Scientist: The target is a DUF4142 domain-containing protein from Cytophagales, possibly a single domain of it: MASCQSNSYYNAMNTNQQRFDGWQEENAIFLTETHDQILLIEDLSELAQKSATLRETYLLAEDIEKEMADLQLSYQVEATIHRIKLASALSESSDKVLNKLETISDDNFDQVFLQYLKSELNDLQQEVIAYKKEGHNDRIRELADKVNDLIDDLNETKKQLS

The starting design is an 80-residue minibinder: DKLEEFLEEFREASKRGNEEGMQEIIDEFVEYYEENGEDDEAEEVLKEMLKIYVKFKVERKKEEYRRREDRDDDDDDDDD

Folding the sequences together gives this model.
């Protein structure tokens, strides 16, 4: 039993909870949770580049990974400016999602990847729309708007996501 | 100018492997950034420093993993 293993996600959440309260804590929760979603989408896409059976799926995964890496840098900037700790690895729940995709057979991989990708992008979009509307920090609202615009663009331009 | 000084010092700290120095420079930069109106040019320097910092931490993780794989197993017999 690996009782001494730590989860960088839990460590980030605990650090932020100790540092912040009120609106600052809400900002930290938003950034850490949506950053974890971005890391998961990136890791799913990286896995798809190794396991996809269709070139179309591979090319989509490549594009999505690149977009998520760009967003990750934007998150690092905002977190640094606000002194918010971000995780360096997936949360336990996100890791379970990645592991589940790793077990999918070759025949079904592309379809299940697309299902997971659509679900995660939609969940992320719902979170950033909520913060864009009700968030209390203008820079973070601008970041949320950027993420929303990216997901709208992906849904409009990528046939597999329509 | 001041932004170039930050970036130059940060690159030197990275080259020397001085993670603590890199963190101190970022903290000092954030104070400078807040005091000087948070302009777009300063934000681009922060992005560049953070690109370097993330890359630095990834490289250190790779080196630690390789050292563990290359290590003599005699010392690990009791580490079940």
């Amino acid at each position: 039993m690996a009782s001494c293993q730590s989860n960088s996600y839990y460590n980030a959440m605990n650090t932020n909870q100790q540092r912040f309260d009120g609106w600052q804590e809400e900002n930290a929760i938003f950034l850490t949770e949506t950053h974890d979603q971005i890391l998961l989408i990136e890791d799913l896409s990286e896995l798809a580049q190794k396991s996809a059976t269709l070139r179309e799926t591979y090319l989509l995964a490549e594009d999505i990974e690149k977009e998520m890496a760009d967003l990750q840098l934007s998150y690092q900037v905002e977190a640094t400016i606000h002194r918010i700790k971000l995780a360096s690895a997936l949360s336990e729940s996100s890791d379970k999602v990645l592991n589940k995709l790793e077990t999918i057979s070759d025949d079904n991989f592309d379809q299940v990847f697309l299902q997971y990708l659509k679900s995660e992008l939609n969940d992320l979009q719902q979170e950033v729309i909520a913060y864009k509307k009700e968030g209390h920090n203008d820079r973070i609202r601008e970041l949320a708007d950027k993420v929303n615009d990216l997901i709208d663009d992906l849904n409009e331009t990528k046939k597999q996501l329509s | 100018d001041k932004l170039e000084e930050f970036l130059e010092e940060f690159r030197e700290a990275s080259k020397r492997g001085n993670e603590e120095g890199m963190q101190e420079i970022i903290d000092e930069f954030v104070e400078y950034y807040e005091e000087n109106g948070e302009d777009d040019e300063a934000e681009e320097v922060l992005k560049e420093m953070l690109k370097i910092y993330v890359k630095f931490k990834v490289e250190r993780k790779k080196e630690e993993y390789r050292r563990r794989e290359d290590r003599d197993d005699d010392d690990d017999d009791d580490d079940d």

How does it sit on the target?

Colleague: Every structure and outcome here is computed rather than measured. The binder uses its second and third helices. Its Tyr33 and Leu46 rest against target Ile81, its Glu43 and Lys47 against Val77, its Leu50 against Gln76 and Val77, and its Lys51 against Leu73. Around this largely nonpolar helical patch, binder Glu34 forms a salt bridge with target Arg83, while target Arg139 makes a hydrogen bond with binder Tyr33 and a salt bridge with binder Glu43. That glutamate also lies near the like charge of target Glu78.

Scientist: With that as the baseline, what happens with E34D in helix 2, plus L46Q and K51V in helix 3?

Colleague: The variant is strongly disfavored by the calculation, and no reliable pose emerges. Aspartate shortens the reach toward target Arg83, glutamine puts a polar amide where leucine covered target Ile81, and valine offers less length against target Leu73. Any of these could contribute, and none is kept.

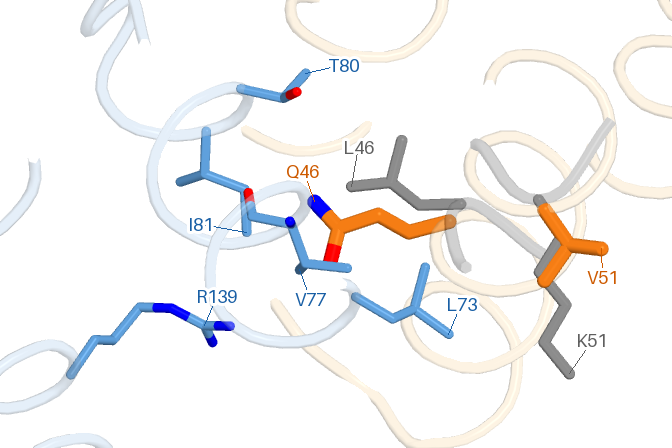
L46Q and K51V are laid onto the earlier pose near target Leu73 and Ile81, with old side chains gray, new ones orange and target residues blue. These views use one predicted model apiece and draw its polar contacts as dashes; the text goes by what most predictions agree on, which may be fewer bonds.

Scientist: What about F6Y in helix 1 with E69M in helix 3?

Colleague: The calculation is essentially indifferent. Neither position holds a consistent contact with the target before or after substitution, which probably explains the result. The baseline stays.

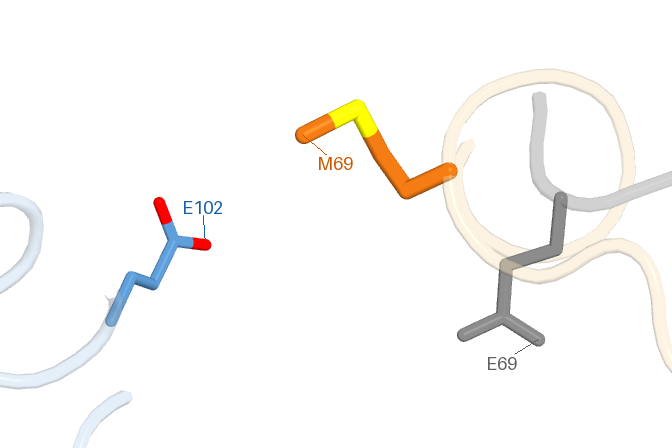
E69M is shown near target Glu102, with the old binder laid onto the new pose.

Scientist: How do L50Q, K51Y and K61H fare, all in helix 3?

Colleague: They are disfavored, and the binder can no longer be placed with confidence. Glutamine is plausibly a poorer partner than leucine for target Val77. But the variant also puts a bulky ring where lysine met target Leu73, and replaces a lysine that grazed target Ser88, so the cause is unresolved.

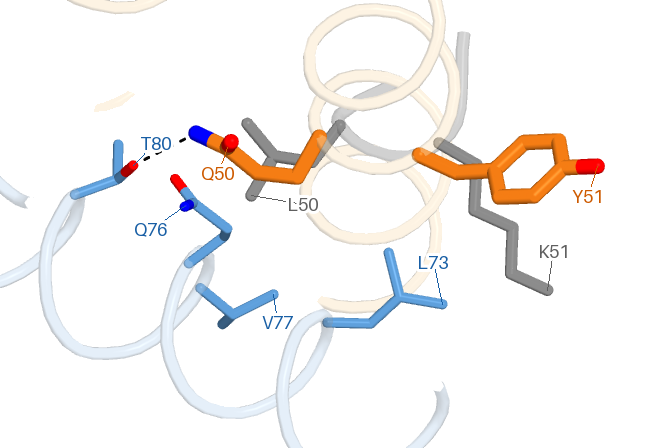
L50Q and K51Y are shown with target Leu73, Gln76, Val77 and Thr80.

Scientist: And L50I, together with E38D in a binder loop?

Colleague: That comes out about level with the baseline and is not adopted. Isoleucine retains the packing against target Gln76 and Val77 and adds Leu73, suggesting that a similar nonpolar side chain fits here. Meanwhile, binder residue 38 loses its faint contact with target Arg139, and binder Tyr33 loses its hydrogen bond to that arginine.

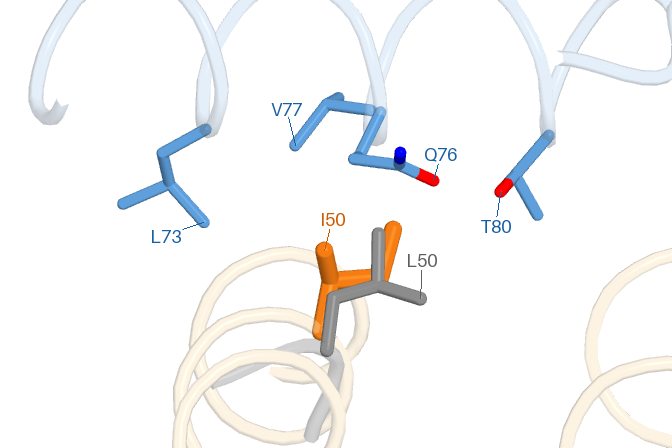
L50I is shown beside target Leu73, Gln76, Val77 and Thr80.

Scientist: What comes of Y33D in helix 2 and E43Y in helix 3?

Colleague: The calculation disfavors the pair and leaves the pose uncertain. Aspartate removes the ring that lay against target Ile81, and tyrosine removes the charge that paired with target Arg139. Any relief from repulsion by target Glu78 is apparently too little to compensate.

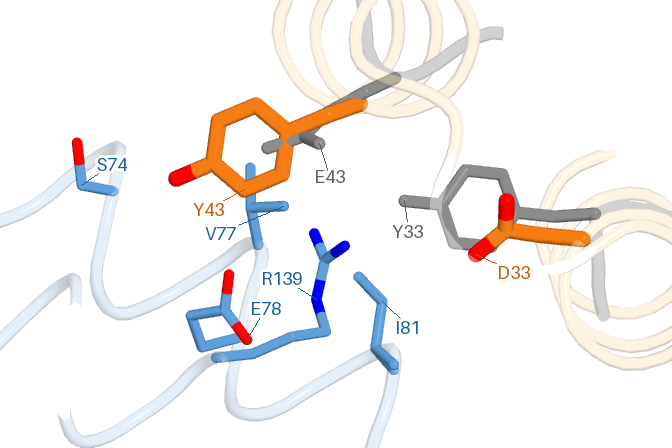
E43Y and Y33D are shown with target Val77, Glu78, Ile81 and Arg139.

Scientist: How about L3I in helix 1 and D77E in the binder's tail?

Colleague: They make no appreciable difference, so the baseline stands. Both preserve the side chain's general chemistry, and neither position steadily engages the target in either design.

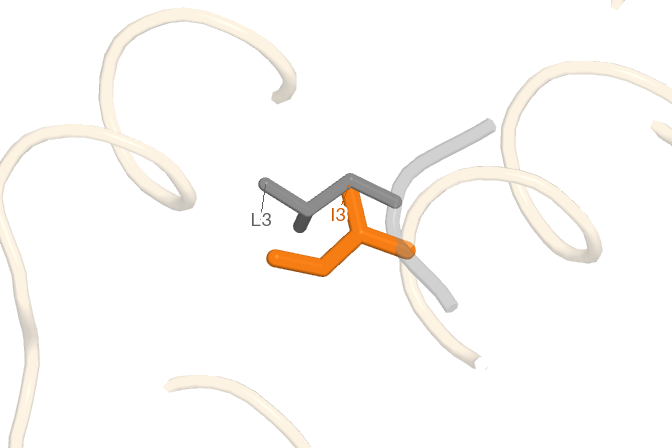
L3I is shown with no target residue near enough to draw.

Scientist: Suppose the substitutions are V30A and Y33F in helix 2, with E43G in helix 3.

Colleague: That combination is disfavored, with no dependable pose. Alanine trims a valine that brushed target Thr80, Ile81 and Arg83. Phenylalanine lacks the hydroxyl that bonded to target Arg139, and glycine removes the salt bridge to the same residue while possibly loosening the helix. Losing hold of that arginine is a reasonable explanation, though the effects cannot be separated.

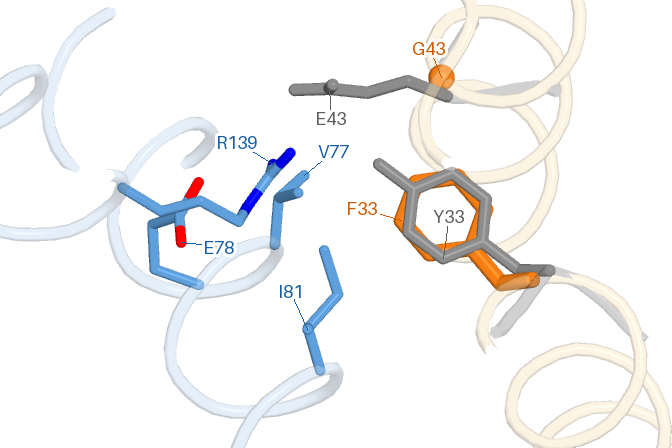
Y33F and E43G are laid onto the earlier pose near target Val77, Glu78, Ile81 and Arg139.

Scientist: What do I26D and V30K do in helix 2?

Colleague: The calculation disfavors them heavily, and it finds no convincing placement. Both original residues only skimmed the target around Thr80, so lost contacts hardly explain so large a drop. Perhaps charges are costly to bury there, or they disturb the binder's own helix packing.

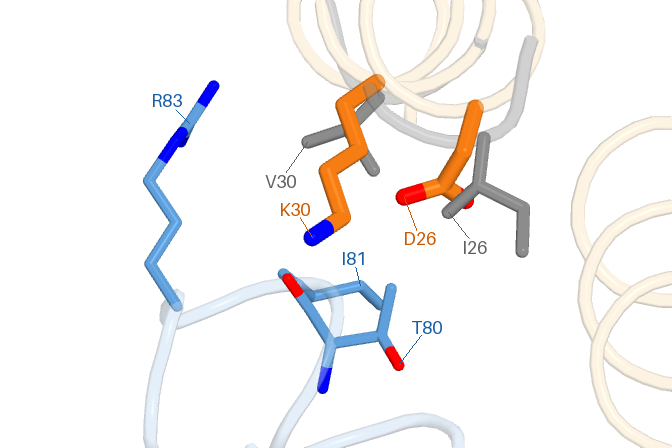
V30K and I26D are laid onto the earlier pose beside target Thr80, Ile81 and Arg83.

Scientist: And L50T with K61P, in helix 3?

Colleague: This variant is disfavored, and its position on the target is unclear. Threonine is shorter and more polar than the leucine that covered target Gln76 and Val77. Binder Lys61 made only a glancing contact with target Ser88, but proline there could disrupt the helix.

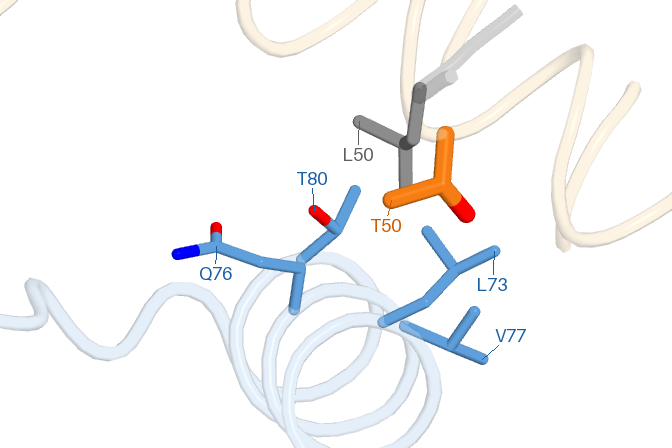
L50T is shown with target Leu73, Gln76, Val77 and Thr80.

Scientist: Where does V30F with L50D and K51L land?

Colleague: It is strongly disfavored, without a trustworthy pose. Aspartate would bring a charge against target Val77, phenylalanine might crowd the space near target Thr80, and leucine alters the contact with target Leu73. Each variant with a polar residue at binder position 50 has lost ground, though always alongside other substitutions. The starting design is still the baseline.

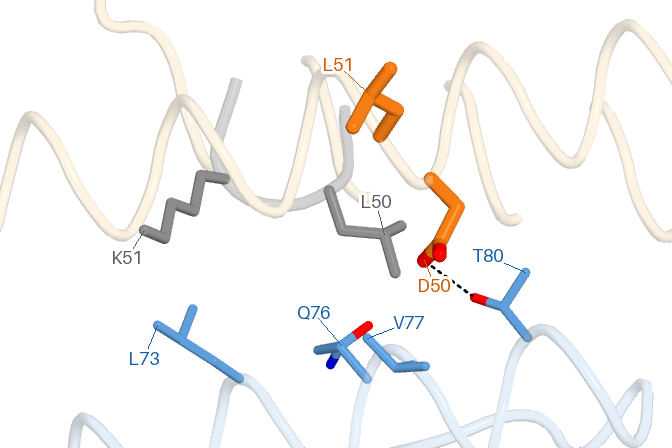
L50D and K51L are shown near target Leu73, Gln76, Val77 and Thr80.

Scientist: What about K61R and Y65R, farther along helix 3?

Colleague: The calculation strongly favors them, and this variant becomes the baseline. Binder Lys61 only grazed target Ser88, and binder Tyr65 had no lasting contact. Now Arg61 forms salt bridges with target Glu42 and Asp43, and Arg65 with target Asp43 and Glu46. Arginine's long reach and broad charged group probably suit this cluster of acids.

The pose also shifts. Binder Tyr53 packs against target Gln76, binder Lys57 hydrogen-bonds to it, and binder Lys62 leans on target Glu46. The hydrogen bond from binder Tyr33 to target Arg139 is lost.

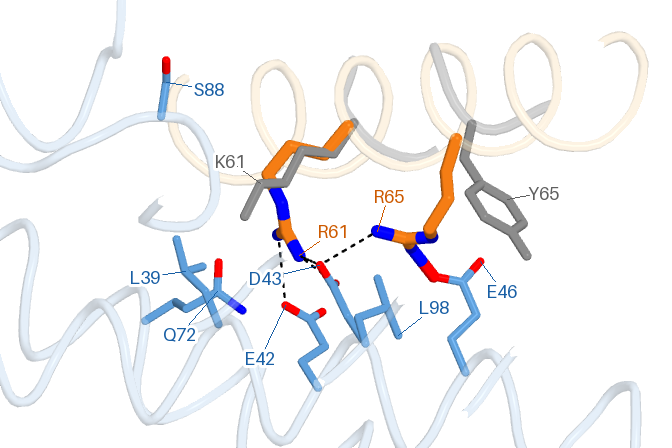
K61R and Y65R are shown with target Glu42, Asp43, Glu46 and Ser88, with the old binder laid onto the new pose.

Scientist: From that baseline, how do V54L, R61A and K62I in helix 3 fare?

Colleague: They are disfavored. Binder Leu54 meets target Leu73 and Gln76 as valine did. However, Ala61 gives up the salt bridges to target Glu42 and Asp43, and Ile62 loses both the packing against target Glu46 and a salt bridge to target Glu65. The binder moves, its Leu50 leaving target Thr80 and its Tyr53 and Lys57 leaving target Gln76. The missing positive charges are the likeliest cause.

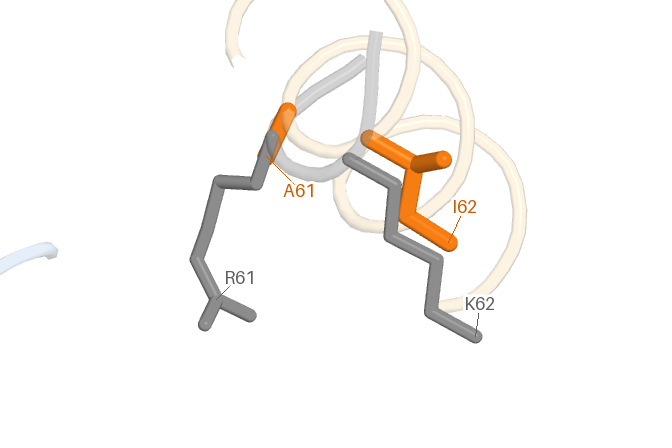
R61A and K62I are shown with the old binder laid onto the new pose and no target residue within drawing range.

Scientist: And I26A in helix 2, with V54F and R65M in helix 3?

Colleague: The calculation disfavors that set by a wide margin and gives no reliable pose. Methionine cannot replace arginine's salt bridges to target Asp43 and Glu46. Phenylalanine may be too large against target Leu73 and Gln76, and alanine shrinks a side chain that skimmed target Thr80. None is carried forward.

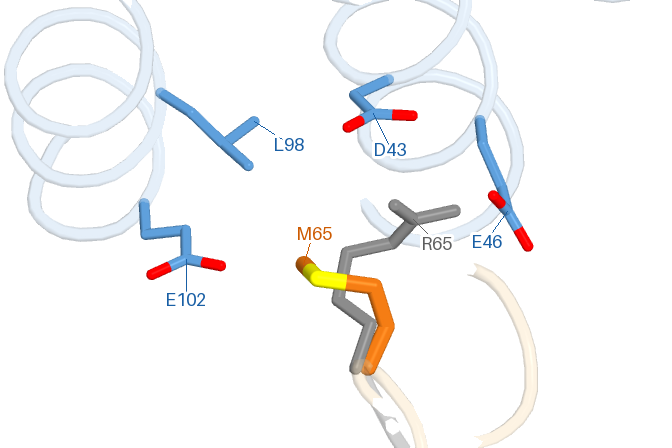
R65M is laid onto the earlier pose near target Asp43, Glu46, Leu98 and Glu102.

Scientist: What happens with V30I and R61Y?

Colleague: The pair is disfavored, despite some new contacts. Binder Ile30 sits more fully against target Thr80, Tyr61 hydrogen-bonds to target Asp43 and touches Ala89, and binder Glu64 gains a hydrogen bond to target Gln5. But the salt bridges from Arg61 to target Glu42 and Asp43 disappear, as do the contacts of binder Tyr53 and Lys57 with target Gln76. As with alanine, this suggests that a neutral residue serves position 61 less well.

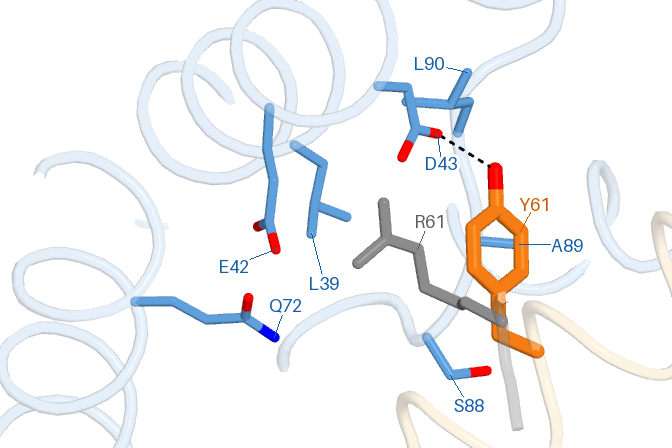
R61Y is shown with target Glu42, Asp43, Ser88 and Ala89.

Scientist: How about E31D in helix 2, with D40G and V58K in helix 3?

Colleague: This variant is favored by the calculation and becomes the baseline. Binder Val58 scarcely reached target Glu42 and Gln72, whereas Lys58 lies against Glu42 and forms salt bridges with target Glu42, Glu46 and Glu65. Binder Asp31 turns a marginal contact with target Arg83 into a salt bridge, while position 40 has no steady contact either way. Binder Arg65 gains a hydrogen bond to target Asn99, and binder Lys62 loses its packing against target Glu46. Better charge matching probably helps, but no single substitution can take the credit.

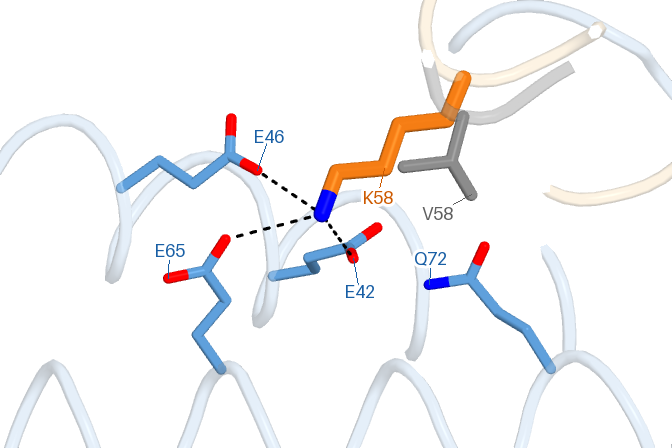
V58K is shown with target Glu42, Glu46, Glu65 and Gln72.

Scientist: Which design is best overall?

Colleague: The one carrying E31D, D40G, V58K, K61R and Y65R: DKLEEFLEEFREASKRGNEEGMQEIIDEFVDYYEENGEDGEAEEVLKEMLKIYVKFKKERRKEERRRREDRDDDDDDDDD

It is strongly favored over the start, and its interface is predicted with confidence. In this model, binder Arg65 pairs with target Asp95 and Glu102 and rests on Leu98. Binder Arg68 also pairs with target Asp95, and binder Lys62 with target Glu46.

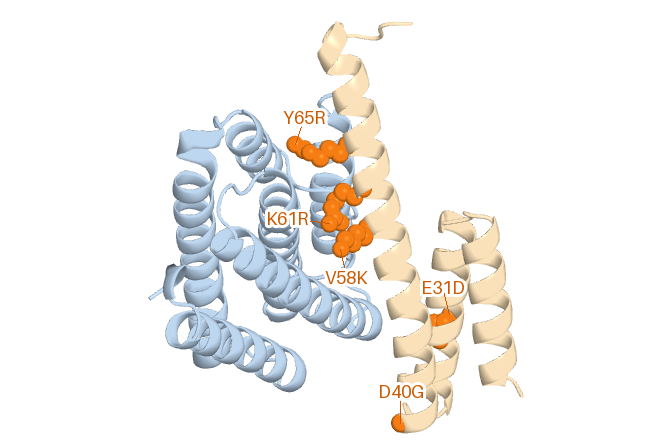
The whole final complex is shown with the target pale blue, the binder pale orange and side chains that differ from the start as orange spheres.

Scientist: So what does this target want from a binder?

Colleague: The predictions favor nonpolar packing flanked by matched charges. Binder Val30, Tyr33, Leu46, Leu50, Lys51, Tyr53 and Val54 cover the target helix from Leu73 to Ile81, with binder Lys57 hydrogen-bonding to Gln76. Position 50 appears to accept leucine or isoleucine. On one side, acidic binder residues at 31 and 34 meet target Arg83, and binder Glu43 meets target Arg139. On the other, long positive side chains at binder positions 58, 61, 62, 65 and 68 meet the target's acidic surface, with the arginines at 61 and 65 jointly giving the largest predicted gain.

The predictions argue against polar replacements at binder positions 46 and 50, charges at 26 and 30, replacing Tyr33 and Glu43 together, proline within helix 3, and neutral residues at 61, 62 or 65. Each of these warnings is an inference from substitutions made in combination.